User: The target is a bacterial MaoC-like domain-containing protein.

Target sequence: MTAETLAVGSQLPEHRFGPIDAAAVRCYAEASGDANPIHVDAGAAKAIGLDGPIVQGMLLMGLVDSALAAWLPQARCDKLSSRFALPVAVGSPVTVAARVVRLDSPEGRRRVTLRIFVRDGADKVVALAEAVLTG

Starting nanobody, numbered sequentially along the chain: QVQLVESGGGLVQAGGSLRLSCAASGSSPIVLERGWYRQAPGKQRELVATISMIGVTDYADSVKGRFTISRDNAKNTVYLQMNSLKPEDTAVYYCRHEVLEGSDEVDYWGQGTQVTVSS

The predicted pose of the binder on its target:
Amino acid sequence: MTAETLAVGSQLPEHRFGPIDAAAVRCYAEASGDANPIHVDAGAAKAIGLDGPIVQGMLLMGLVDSALAAWLPQARCDKLSSRFALPVAVGSPVTVAARVVRLDSPEGRRRVTLRIFVRDGADKVVALAEAVLTG
Amino acid sequence: QVQLVESGGGLVQAGGSLRLSCAASGSSPIVLERGWYRQAPGKQRELVATISMIGVTDYADSVKGRFTISRDNAKNTVYLQMNSLKPEDTAVYYCRHEVLEGSDEVDYWGQGTQVTVSS
Repeated sequence: MTAETLAVGSQLPEHRFGPIDAAAVRCYAEASGDANPIHVDAGAAKAIGLDGPIVQGMLLMGLVDSALAAWLPQARCDKLSSRFALPVAVGSPVTVAARVVRLDSPEGRRRVTLRIFVRDGADKVVALAEAVLTG
Repeated sequence: QVQLVESGGGLVQAGGSLRLSCAASGSSPIVLERGWYRQAPGKQRELVATISMIGVTDYADSVKGRFTISRDNAKNTVYLQMNSLKPEDTAVYYCRHEVLEGSDEVDYWGQGTQVTVSS
């Protein structure tokens, strides 16, 4: 699917990412240097009121970036920002979906704005992002 | 629940300026988009300007270059600066506040503020 075939309101195909397990979370923690124990230690997570360890927000944004590359592989992502609505339990699958909320053509180049929803295995929105892509 | 308080409307001469404000209060859900819409008597409500979560703005063609939407996230307020006003801009202006509540996109609307542009 290319930016030229999209219209405002178009839904992009869902990308499913199957359970983000403890090994994936530990691998991300080691690679990123994020030492926050709430991602890897159930006791630390429970001490702040969580039911167990949670997935890193930036891990989820990596999945969003993967979905963007799959949806519009020739487009350049000019802006991406996000808000996190709910924690994602370690072991949860996630889906990434998007809707086109704006299209324009500044200087003749197609620019697409996507509203992106990250949902957990219970279909609750856990994160939102907005991306601006050109091309 | 979100409550919206609009202000800044009134009567102005053609060529003049007004600034509308819309302050949101209540619970603090994630804000997706804010905007201004207007409705003249006997016409459908139409988009005037929007500002997205990331700050991307959009304008109706009839107001481009004359109106500017902006926001102050610390005050949870969106503004519409209206310059070079024309009699055609006469309408009730409504603030729109789109949020995420739970997993649902929800719209809140202001009560409307009258803008009257005399020739």

Expert: All structures and outcomes here are computed, so any shift in binding is a prediction rather than a measurement.

User: What happens in the first trial, with S103V in the binder's CDR3?

Expert: It brings a large predicted loss. S103 hydrogen-bonds to the backbone of target V125 and rests against that residue. With valine, the binder has no reliable placement on the target. Valine's side chain cannot form hydrogen bonds, which may be what this site requires.

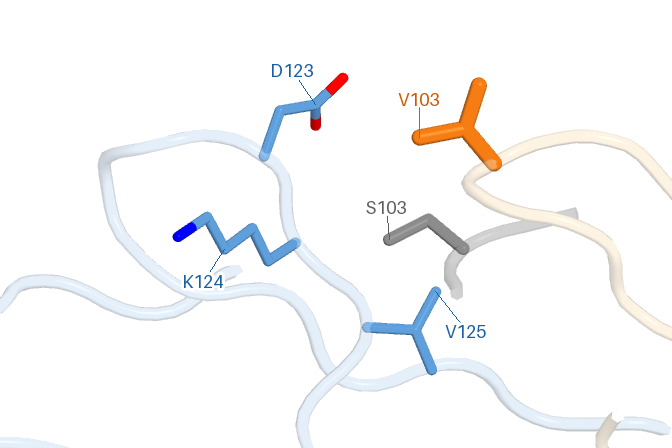
S103V near target D123, K124 and V125, with the old side chain gray, the new one orange and target residues blue. Only one of the repeated predictions is pictured each time, with dashes for its possible hydrogen bonds; the text counts only contacts that most of the models share.

User: And S103N at the same position?

Expert: Predicted affinity is much higher. N103 keeps serine's contacts with target V125, adds a hydrogen bond to the backbone of D123 and lies against K124. The longer amide probably reaches more of this target loop's backbone. Although binder I30 loses touch with target L128, this becomes the best design so far.

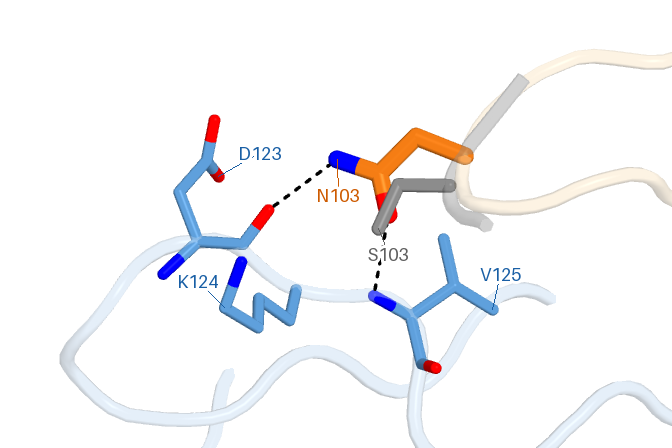
S103N beside target D123, K124 and V125.

User: What about L32T, I54L and L100K together?

Expert: They are expected to reduce affinity sharply. Beforehand, binder L32 sits against target R115 and L128, I54 against K79, L80, S81 and E130, and L100 against L128. Afterward, no dependable complex is predicted. Putting polar or charged groups around the hydrophobic L128 could be costly, but no single change can be blamed, and none is kept.

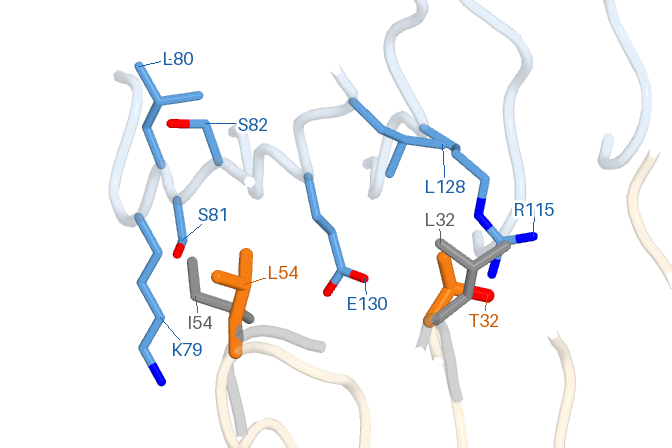
I54L and L32T laid onto the earlier design's pose, with target K79, L80, S81, S82, R115, L128 and E130.

User: How does I30V in CDR1 fare?

Expert: The result is a predicted loss. Binder I30 touches target R83 and A85, whereas valine, one carbon smaller, reaches only R83. Binder I54 also loses contact with target L80. Isoleucine's extra length seems useful for reaching A85, and I30 stays.

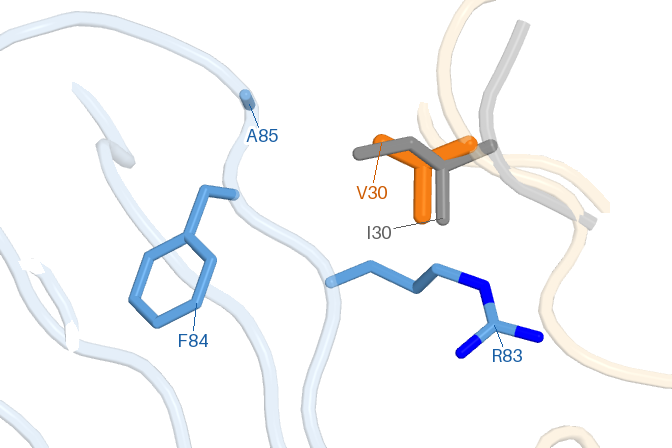
I30V with target R83, F84 and A85.

User: What does I54A do in CDR2?

Expert: It is expected to enhance affinity. Binder I54 lies across target K79, L80, S81 and E130. Alanine keeps only the packing against E130, but its backbone now hydrogen-bonds to K79 and E130, and the neighboring binder M53 gains contact with target S81. A smaller side chain may let the loop settle closer to these strands. The best design so far now carries S103N and I54A.

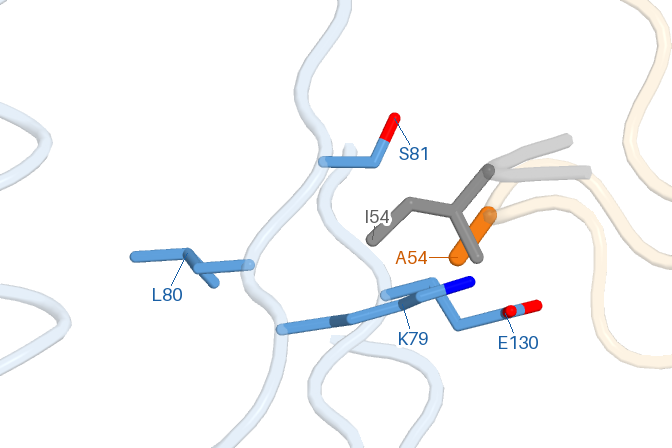
I54A with target K79, L80, S81 and E130.

User: Suppose I30S, M53L and A54I are combined.

Expert: Predicted affinity is far lower. The changes affect binder I30 on target R83 and A85, M53 on S81, S82, L128, A129 and E130, and A54 with its backbone bonds to K79 and E130. The variant has no convincing binding arrangement. Restoring I54 presumably undoes the previous gain, but earlier designs dock with that residue, so the other changes probably contribute. All three are dropped.

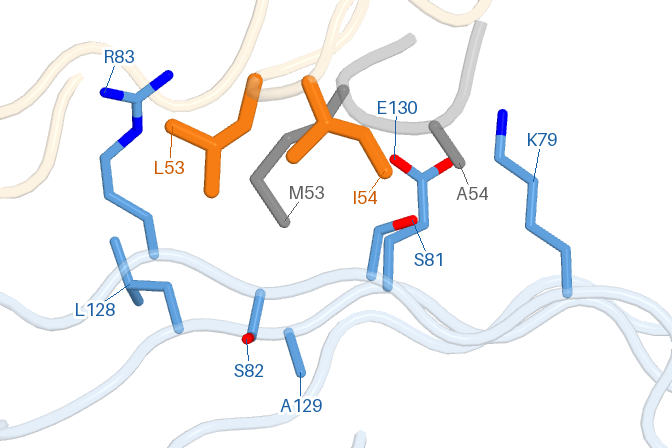
M53L and A54I with target K79, S81, S82, R83, L128, A129 and E130.

User: What about I30A alone?

Expert: That gives a large predicted loss. Alanine still touches target R83 and picks up L128, but it loses isoleucine's contact with A85. Binder M53 gains contact with target R83, and binder L100 with F117 and V125, evidently without compensating. Both valine and alanine miss A85, suggesting that position 30 needs enough hydrophobic bulk to reach it. I30 is retained.

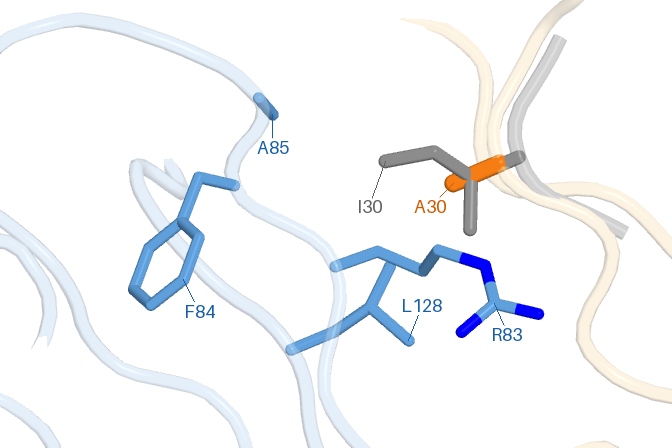
I30A with target R83, F84, A85 and L128.

User: What is the effect of E105R in CDR3?

Expert: It is expected to reduce affinity greatly. Binder E105 forms salt bridges with target R99 and R115 and leans on F117. Arginine holds no lasting contact with the target, probably because those arginines repel it. Binder N103 also loses its packing on target V125. Binder M53 gains a backbone hydrogen bond to target E130 and binder L100 reaches V125, but the change is discarded.

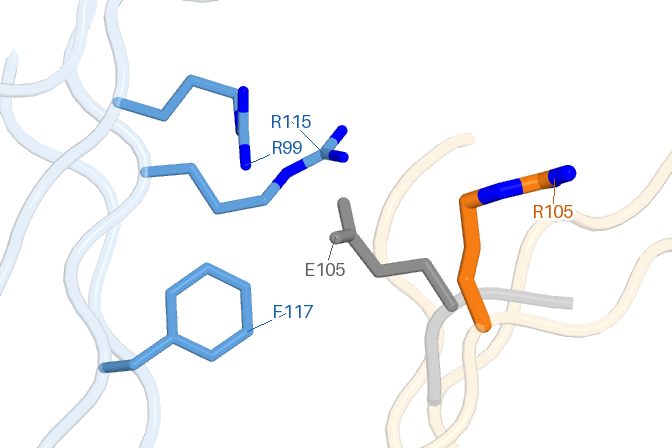
E105R with target R99, R115 and F117.

User: And E105D?

Expert: Here too the predicted loss is large. Aspartate preserves the salt bridges to target R99 and R115 but loses glutamate's contact with F117. Negative charge alone therefore seems insufficient: glutamate's extra methylene may supply both the packing and a better reach to the arginines. E105 stays.

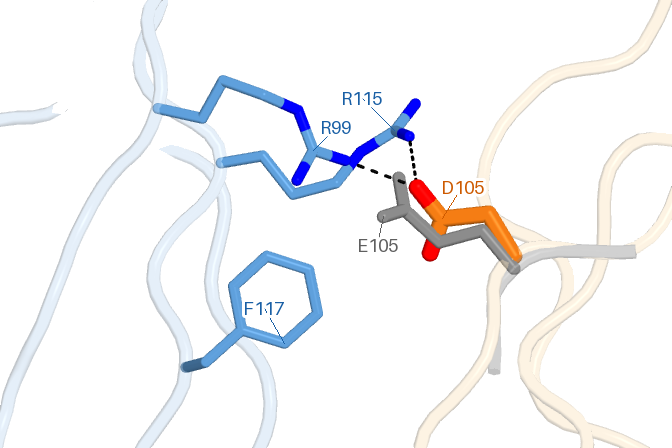
E105D with target R99, R115 and F117.

User: What comes of R34E, D58N and D104Y together?

Expert: They give a predicted gain. In the best design so far, none of these binder positions has a persistent target contact. E34 and Y104 still have none, while N58 only grazes target R102, and binder M53 gains contact with target R83. These contacts do not explain the gain well. All three changes are carried forward alongside S103N and I54A.

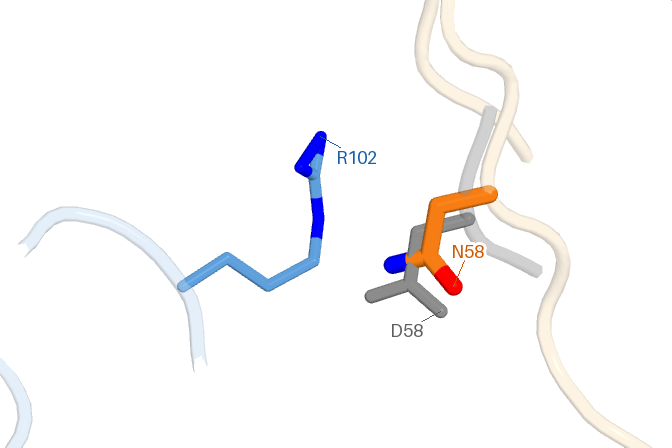
D58N beside target R102.

User: How does E105Y do on that design?

Expert: Predicted affinity is much lower. In place of glutamate's salt bridges to target R99 and R115 and its contact with F117, there is no trustworthy docked structure. Tyrosine could in principle stack on F117, but it is bulky and lacks the charge that probably anchors this position. It is not kept.

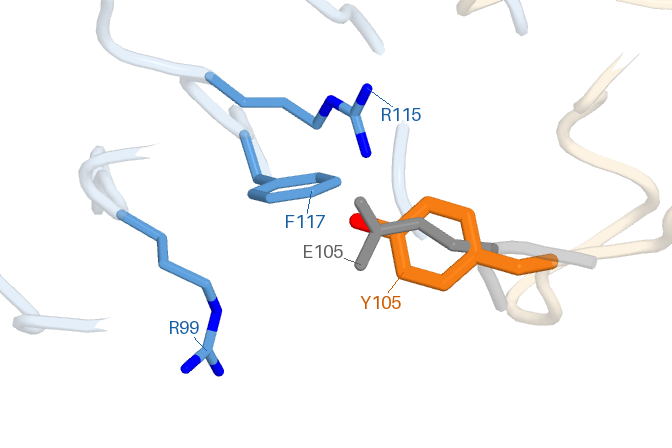
E105Y with target R99, R115 and F117.

User: And E105N?

Expert: A large predicted loss follows. Asparagine merely brushes target R99, R115 and F117, without glutamate's salt bridges. Binder N103 loses its packing on target V125, while binder V56 picks up target R102. Taken together, the variants at 105 suggest that both charge and length matter, and glutamate remains.

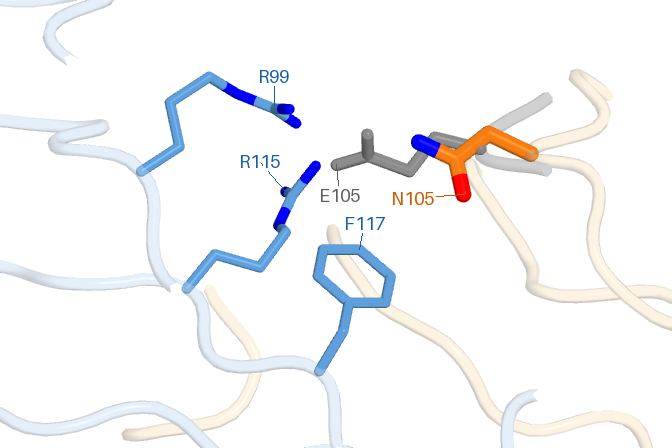
E105N with target R99, R115 and F117.

User: What happens with N58D?

Expert: Predicted affinity is essentially unchanged. The faint contact between binder N58 and target R102 disappears, and binder L100 gains contact with target V125. This reversal isolates position 58, so the earlier combined gain probably comes from R34E, D104Y or both, perhaps through effects on the binder's own charge or loop shape. The best design so far keeps N58.

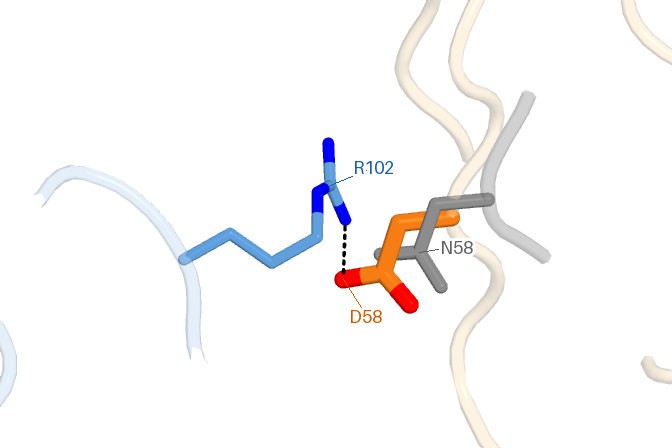
N58D beside target R102.

User: What about M53K in CDR2?

Expert: It is expected to reduce affinity substantially. Binder M53 spreads over target S81, R83, L128, A129 and E130. Lysine touches only R83 and puts a positive charge close to it, so lost packing and repulsion probably both contribute. Binder T50 gains a hydrogen bond to target R102 and binder L100 meets target V125, apparently too little to make up for this. M53 stays.

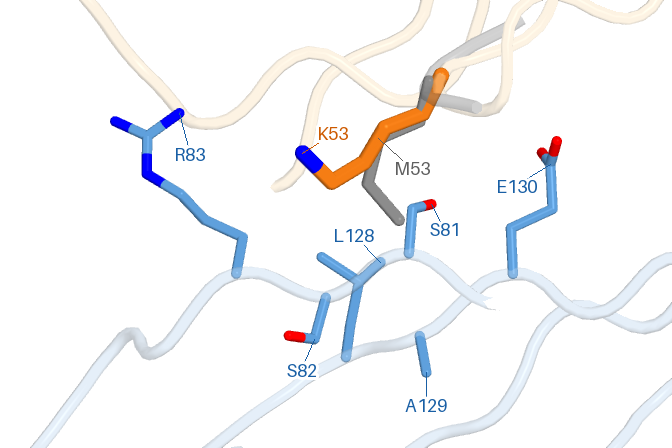
M53K with target S81, S82, R83, L128, A129 and E130.

User: And L100F in CDR3?

Expert: No clear difference in affinity is predicted. Binder L100 rests on target L128, and phenylalanine extends that contact to F117 and V125. Binder I30 also gains L128, but binder L32 and M53 both lose it, and M53 loses target S81. The larger ring seems to trade contacts with its neighbors, so L100 is kept.

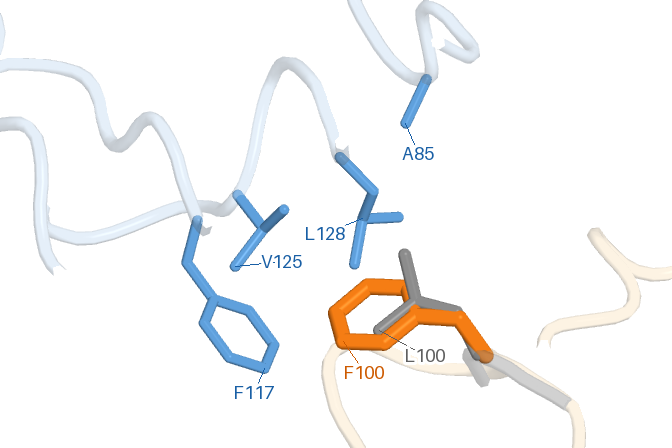
L100F with target A85, F117, V125 and L128.

User: Which design is best overall, and what does this target want from a binder?

Expert: The best design carries R34E, I54A, D58N, S103N and D104Y. Its predicted affinity is much higher than the starting nanobody's, and its interface is modelled with confidence.

Final sequence: QVQLVESGGGLVQAGGSLRLSCAASGSSPIVLEEGWYRQAPGKQRELVATISMAGVTNYADSVKGRFTISRDNAKNTVYLQMNSLKPEDTAVYYCRHEVLEGNYEVDYWGQGTQVTVSS

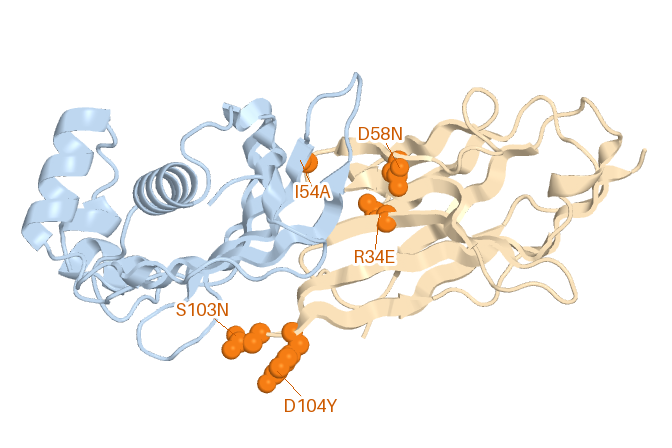
The whole final complex, with the target pale blue, the binder pale orange and side chains that differ from the start as orange spheres.

The predictions favor a binder that covers the strands around target L128 with hydrophobic side chains and meets the nearby arginines with acidic ones. Binder I30 reaches target R83 and A85, M53 spans the patch from S81 and R83 to L128, A129 and E130, and L32 and L100 also cover L128. Position 100 accepts phenylalanine as well as leucine.

Glutamate is favored at binder position 105, where it pairs with target R99 and R115 and touches F117. Binder E98 and E33 add salt bridges to target R115 and R102, and binder S52 hydrogen-bonds to target E130, though no trial tests these positions. Position 54 does better with a small alanine, whose backbone bonds to E130, and position 103 with asparagine, which bonds to the backbone of target D123 and V125. E34 and Y104 are favored as a pair for reasons the contacts leave open, while position 58 takes asparagine or aspartate.

The predictions argue against shrinking binder position 30, placing positive charge at 53 or 105, shortening or neutralizing E105, and putting a nonpolar side chain such as valine at 103.